Interviewer: Our subject is a patch of short helices and loops on a bacterial DNA 3'-5' helicase, covered by a 94-residue minibinder.

The target sequence is: MDEALFQTLRAWRLEQAHAQEVPPYVVFHDSHLRAIAAHRPVTLEALSELKGVGPHKLEQYGAAVIELVRKHLGGGANDTQTQD

The starting binder is: SEEEEAEAYIAGQSLKSQFYETKAFVEKKGQSKEALLKAMSEVVKVEIGDAAEKIPRKLVVKGAKKGLEELKKEFPEDAKVIDALIALAEDMLN

This is the structural model for those sequences.
Amino acid sequence: MDEALFQTLRAWRLEQAHAQEVPPYVVFHDSHLRAIAAHRPVTLEALSELKGVGPHKLEQYGAAVIELVRKHLGGGANDTQTQD
Amino acid sequence: SEEEEAEAYIAGQSLKSQFYETKAFVEKKGQSKEALLKAMSEVVKVEIGDAAEKIPRKLVVKGAKKGLEELKKEFPEDAKVIDALIALAEDMLN
């Protein structure tokens, strides 16, 4: 399981929760963020297949989540990172 | 199995992590312990329900209760809220 991506997503969720003045679980539950970190979806279509990602959340958060996953993979998952 | 026990442990730790965040949110907004209980009750239901799709519910509830008992040691001032969450987790076993 990609713990670094999970923690990145949790930090992002907290920022969204504060900005929107809702509890963090309203944005996403931890179980949903763990699924995202495990599958590492890089398209909205792939993200939409995961539990807890319905049409509303996909529209509201989908682009931001994909950007975070892609940035994580581009910064940390290239061939250079497999040496770690 | 070791994998199932690890998933149960993660469920408990996830409840602790989400409690830290939710408590901070509730306190910042000046909301009551009843609001904390209401929010965390939803968290417990979803986390146990989702984990129980992967591993036996008995293990999930055991892991969840362990995490909540640890949380009660960290936040004795919230013991009543946490005890209600433990009772909720036990009720979900049935």

How do they meet?

Designer: Every structure and binding effect here is computed, with nothing measured. The binder's first helix runs past the target's Arg34, Asp30, Arg10 and Arg13 to the stretch from Glu21 to Pro24. Its second helix covers the target's Tyr25, His29, Ser31 and Lys51. Each variant is compared with the parent, the best design so far.

Interviewer: The binder's Gln18 rests on the target's Asp30 and hydrogen-bonds to its backbone, while Val26 has no steady contact. How would you describe the impact of changing glutamine 18 to glutamate and valine 26 to phenylalanine?

Designer: Positive, most likely, and this becomes the parent. Glu18 keeps the backbone bond and adds the target's His29, though it brings like charges together at Asp30. Phe26 reaches the target's Pro23, and aromatic rings pack well against proline. Either change could be responsible.

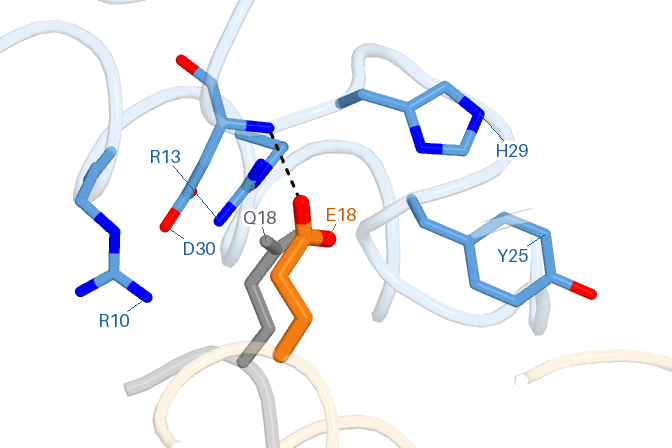
Glutamine 18 to glutamate near the target's Tyr25, His29 and Asp30, with the old side chain gray, the new one orange and target residues blue. Dashes in these pictures mark polar contacts in a single prediction; the description keeps to bonds found in a majority of the models.

Interviewer: So the binder's Glu18 touches the target's His29 and Asp30. Does glutamate 18 to methionine reduce affinity?

Designer: No, predicted affinity seems steady, and the parent stays. Methionine lies against the target's Tyr25, His29 and Asp30. Losing the hydrogen bond may be offset by extra packing and relief from charge repulsion.

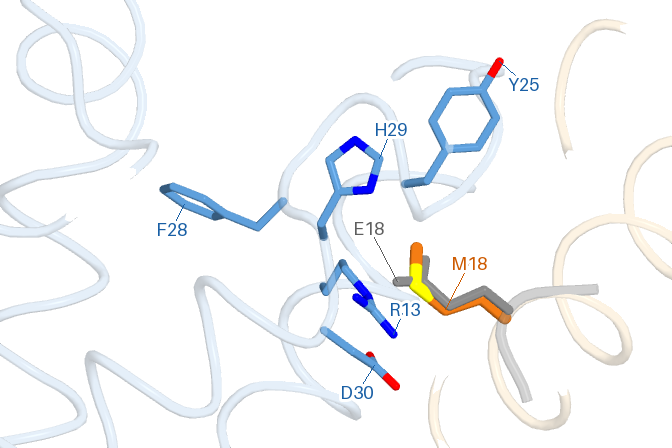
Glutamate 18 to methionine, with the target's Tyr25, His29 and Asp30.

Interviewer: The binder's Glu21 forms salt bridges with the target's Arg10 and Arg13, and its Glu42 grazes His29. Would you expect glutamate 21 to isoleucine, with glutamate 42 to aspartate, to loosen the hold?

Designer: Yes, the predicted hold loosens greatly, and no reliable binding arrangement emerges. Isoleucine cannot pair with arginine and aspartate has less reach, but this variant alone cannot separate the two.

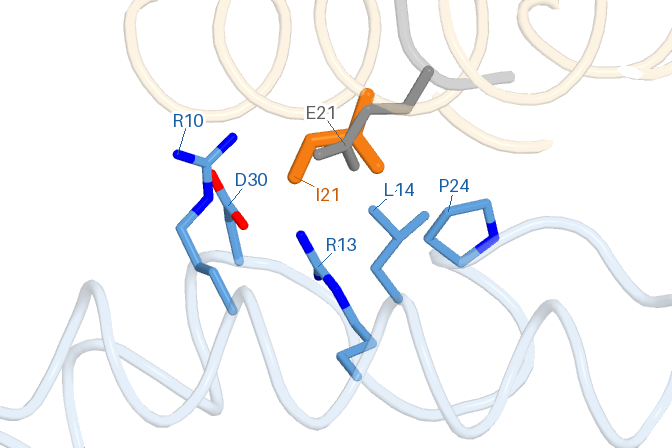
Glutamate 21 to isoleucine, with the target's Arg10, Arg13 and Pro24.

Interviewer: Take glutamate 21 to isoleucine alone, at that same arginine-facing position. Is binding gained or reduced?

Designer: Reduced, in the prediction, and the binder's placement is again uncertain. A branched hydrocarbon probably suits that charged patch poorly. The drop is smaller than with both changes, suggesting that Asp42 does harm too.

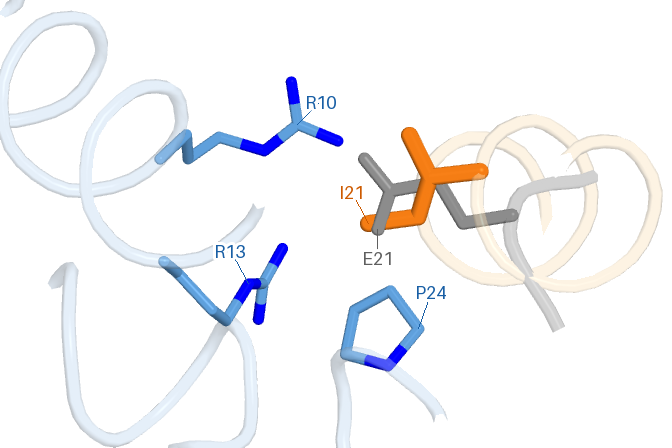
Glutamate 21 to isoleucine as a single change, beside the target's Arg10, Arg13 and Pro24.

Interviewer: Now glutamate 21 to glutamine at that position, with phenylalanine 25 to methionine. The binder's Phe25 covers the target's Glu21, Val22 and Pro23. Does this leave binding unchanged?

Designer: No, predicted binding goes down. Gln21 rests on the target's Pro24 without the salt bridges, and Met25 trades Pro23 for His18. The binder's Ser14 and Lys29 gain hydrogen bonds, but its Asp50 leaves the target's Lys51. Both the lost charge and the shifted packing could contribute.

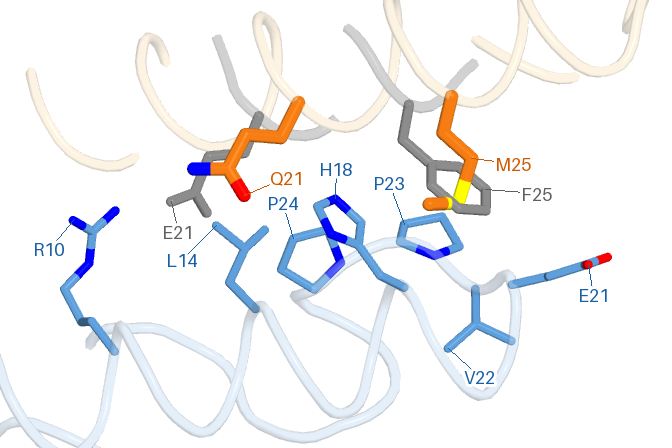
Phenylalanine 25 to methionine and glutamate 21 to glutamine, with the target's Arg10, His18 and Glu21 through Pro24.

Interviewer: In the second helix, the binder's Ala39 sits against the target's Tyr25. What is the impact of alanine 39 to glycine?

Designer: Positive, most likely, giving a new parent. Glycine only brushes Tyr25 and usually destabilizes helices, so the contacts don't explain the gain. Perhaps removing the methyl gives the ring room.

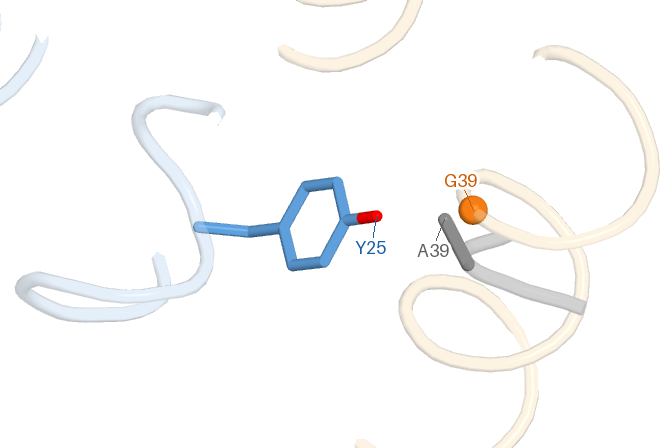
Alanine 39 to glycine, beside the target's Tyr25.

Interviewer: The binder's Glu18 still contacts the target's His29 and Asp30, including the backbone bond. Does glutamate 18 to leucine reduce affinity?

Designer: Yes, predicted affinity seems to decrease. Leucine touches only Asp30, and the binder's Asp50 loses its packing on the target's Lys51. Since methionine is tolerated, the trouble is probably leucine's shorter, branched shape more than its lack of charge.

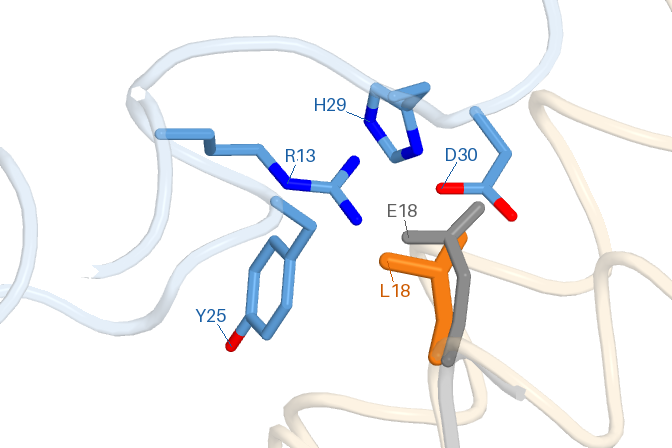
Glutamate 18 to leucine, with the target's Tyr25, His29 and Asp30.

Interviewer: The binder's Leu15 has no steady target contact, and its Phe25 lies over the target's Glu21, Val22 and Pro23. Would you expect leucine 15 to isoleucine, with phenylalanine 25 to leucine, to loosen the hold?

Designer: No, the predicted hold tightens greatly, and both changes enter the parent. Ile15 stays off the target, and Leu25 covers the same three residues. The binder's Ser14 trades a hydrogen bond with the target's Arg34 for one with Asp30, while Glu18 moves from Asp30 to Pro24. The helix may be seating better, though neither change can be credited alone.

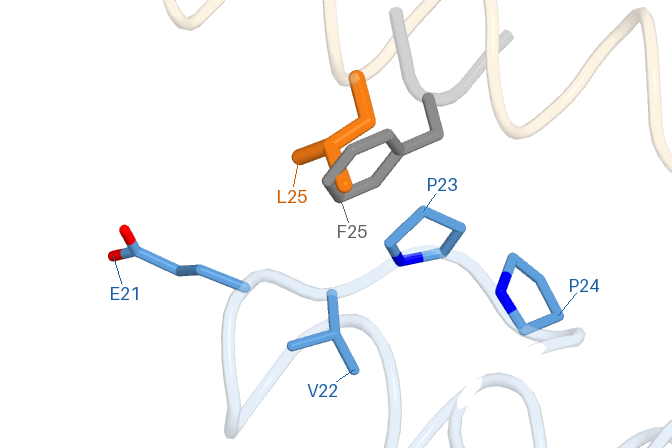
Phenylalanine 25 to leucine, against the target's Glu21, Val22, Pro23 and Pro24.

Interviewer: The binder's Glu47 hydrogen-bonds to the backbone of the target's Asp30 and Ser31. Is binding gained or reduced with glutamate 47 to lysine?

Designer: Sharply reduced, by prediction, with no dependable placement. Those target residues begin a helix, where exposed backbone NH groups typically welcome a carboxylate. Lysine cannot accept their hydrogen bonds, which probably explains the loss.

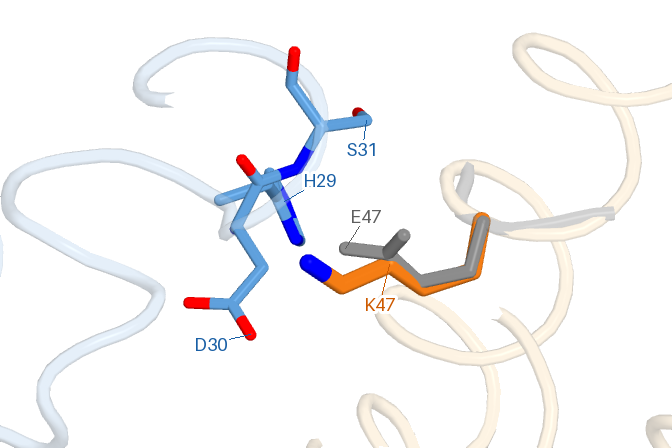
Glutamate 47 to lysine, laid onto the parent's pose, with the target's His29, Asp30 and Ser31.

Interviewer: In this parent, the binder's Glu18 lies on the target's Pro24 and Tyr25 and bonds to the Tyr25 backbone. Does glutamate 18 to glycine leave binding unchanged?

Designer: No, computed binding goes down steeply. Glycine makes no lasting contact, and the binder's Leu25 loses the target's Glu21. The binder's own Glu21 regains a salt bridge with the target's Arg10, but that is not enough. Removing the side chain probably leaves a gap and may weaken the helix.

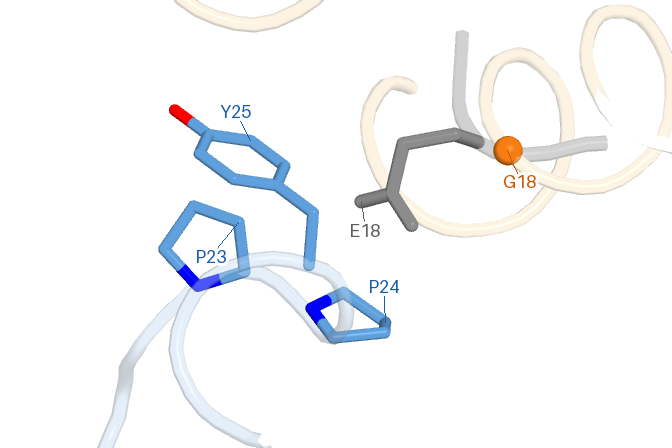
Glutamate 18 to glycine, with the target's Pro23, Pro24 and Tyr25.

Interviewer: The binder's Glu42 now touches the target's Tyr25 and His29, and its Val46 also meets His29. How would you describe glutamate 42 to serine with valine 46 to leucine?

Designer: Strongly negative, most likely, and the complex cannot be modelled with confidence. Serine may fall short of the rings, or leucine may crowd His29.

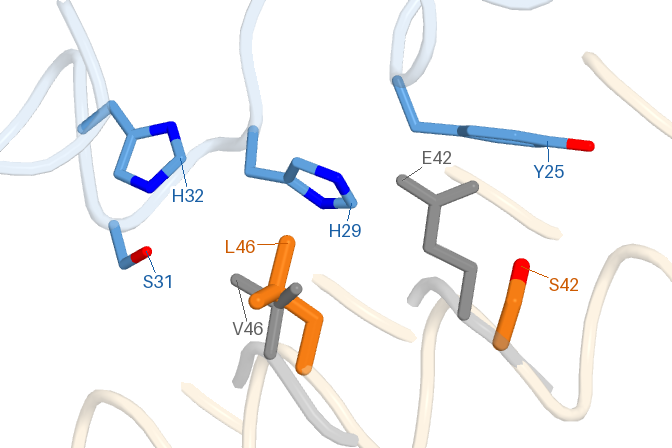
Valine 46 to leucine and glutamate 42 to serine, with the target's Tyr25, His29, Ser31 and His32.

Interviewer: The binder's Glu18 and Glu42 share the target's Tyr25, with Pro24 and His29 as their other respective partners. Does glutamate 18 to asparagine, with glutamate 42 to lysine, reduce affinity?

Designer: Yes, predicted affinity seems to fall a long way. Asn18 only skims the target's Pro24, Tyr25 and Asp30, and Lys42 hardly meets His29, although the binder's Glu21 picks up the target's Leu14. Shorter reach at 18 and reversed charge at 42 are both plausible causes.

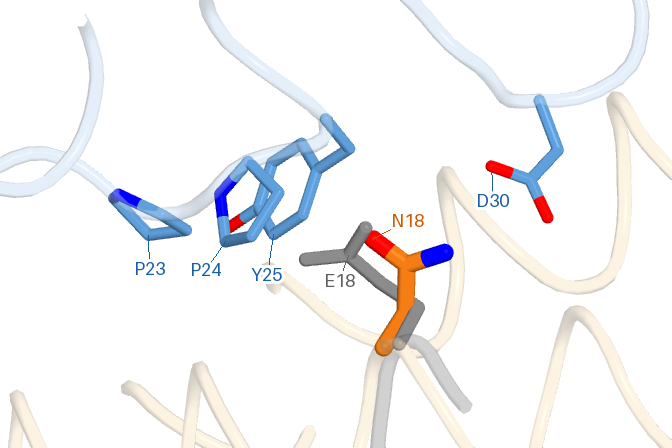
Glutamate 18 to asparagine, with the target's Pro24, Tyr25 and Asp30.

Interviewer: The binder's Ser14 sits against the target's Asp30 and hydrogen-bonds to it. Would you expect serine 14 to valine to loosen the hold?

Designer: Yes, it loosens greatly in the prediction. Valine still touches Asp30 but cannot hydrogen-bond to it, and the binder's Ser17 loses its bond to the target's Arg10. Covering a carboxylate without giving it a polar partner is probably costly.

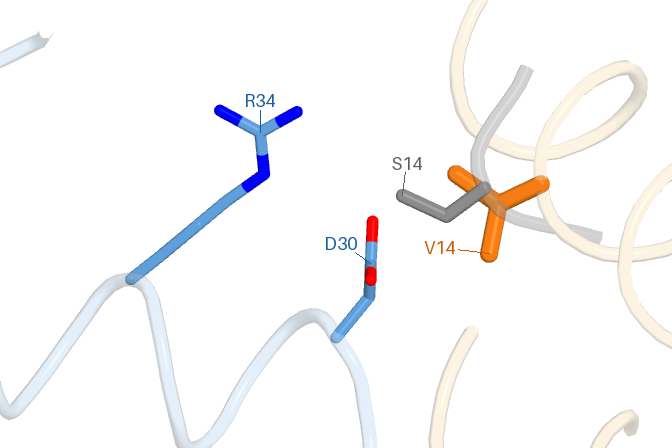
Serine 14 to valine, with the target's Asp30 and Arg34.

Interviewer: The binder's Glu21 now rests on the target's Pro24, and its Thr22 on Pro23. Is binding gained or reduced with glutamate 21 to glutamine and threonine 22 to aspartate?

Designer: Predicted binding is much reduced, and the binder finds no convincing position. Aspartate would put a charge against a nonpolar proline, while glutamine removes one near the target's arginines. Either could matter.

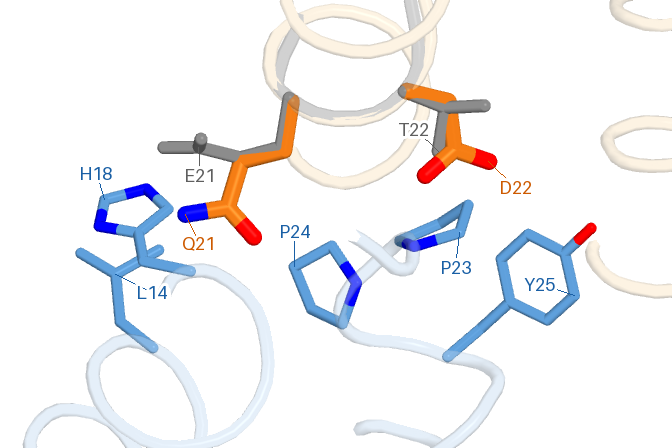
Glutamate 21 to glutamine and threonine 22 to aspartate, laid onto the parent's pose, with the target's Pro23, Pro24 and Tyr25.

Interviewer: The binder's Leu25 covers the target's Glu21 through Pro23, and its Val43 meets Tyr25 and His29. Does leucine 25 to valine, with valine 43 to phenylalanine, leave binding unchanged?

Designer: No, computed binding goes far down, with no trustworthy arrangement. Valine may be too short for the loop, and phenylalanine too bulky beside the two rings.

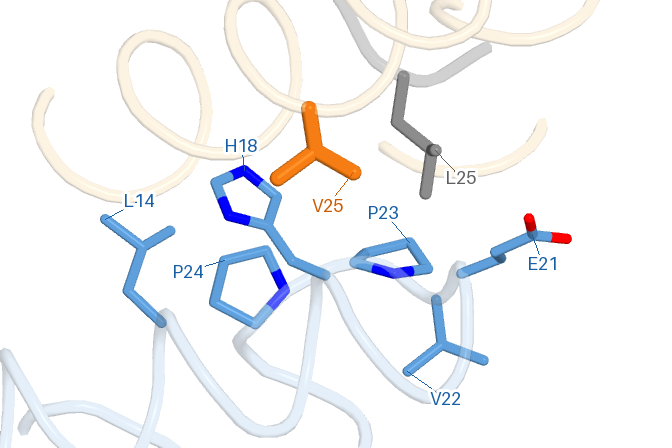
Leucine 25 to valine, with the target's Glu21, Val22, Pro23 and Pro24.

Interviewer: Neither the binder's Tyr20 nor Gly67, in its third helix, has steady target contact. What is the impact of tyrosine 20 to arginine with glycine 67 to serine?

Designer: Positive, most likely, and this becomes the parent. Neither new residue engages the target, so contacts offer no explanation. The pair might steady the binder's own fold.

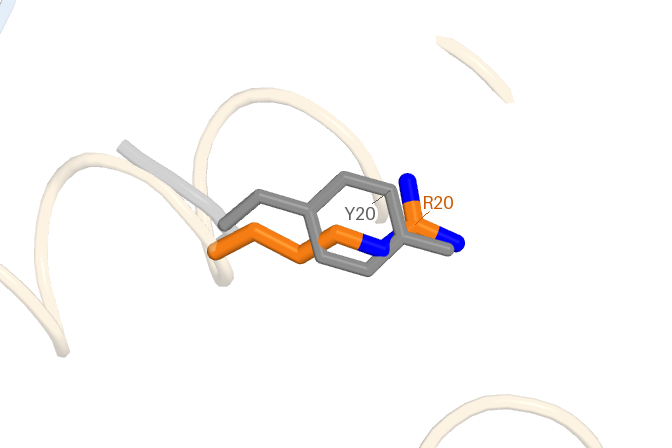
Tyrosine 20 to arginine, with no target residue close enough to be drawn.

Interviewer: The binder's Val43 still meets the target's Tyr25 and His29, and its Glu47 bonds to the backbone of Asp30 and Ser31. Does valine 43 to methionine, with glutamate 47 to tyrosine, reduce affinity?

Designer: Yes, predicted affinity seems to drop sharply, leaving the placement unresolved. Losing the carboxylate fits the lysine result at 47, though methionine may also crowd the rings.

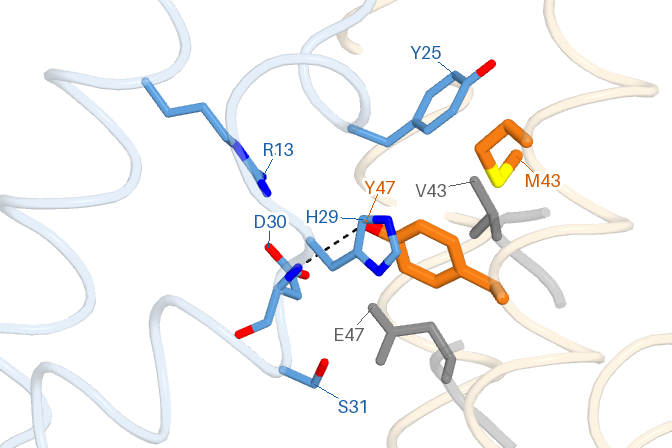
Glutamate 47 to tyrosine and valine 43 to methionine, with the target's Tyr25, His29, Asp30 and Ser31.

Interviewer: Which design comes out best?

Designer: The last parent, carrying Ile15, Glu18, Arg20, Leu25, Phe26, Gly39 and Ser67. Its predicted binding is far better than at the start, and its interface is modelled confidently.

Its sequence is: SEEEEAEAYIAGQSIKSEFRETKALFEKKGQSKEALLKGMSEVVKVEIGDAAEKIPRKLVVKGAKKSLEELKKEFPEDAKVIDALIALAEDMLN

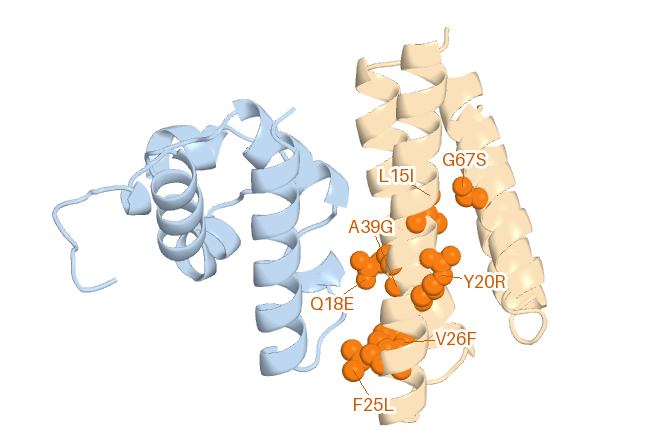
The final complex, with the target pale blue, the binder pale orange and side chains that differ from the start as orange spheres.

Interviewer: What does this target want from a binder?

Designer: The predictions favor a small hydrogen-bonding residue at binder position 14 for the target's Asp30, and glutamate at 47 for the backbone of Asp30 and Ser31. Position 18 does best with a long, unbranched side chain, ending as glutamate against the target's Pro24 and Tyr25. Glutamate is also preferred at 21, even though its salt bridges do not persist.

The binder's Thr22, Leu25 and Phe26 cover the target's Pro23, while Glu42, Val43 and Val46 surround His29, and glycine is favored at 39. Apart from 39, evidence for those positions comes from paired changes. The binder's Asp50 and Glu53 face the target's Lys51 but are untested.

The predictions argue against valine at 14, leucine or glycine at 18, isoleucine at 21 and lysine at 47, and more tentatively against shortening Glu42 or adding bulk at 43 and 46.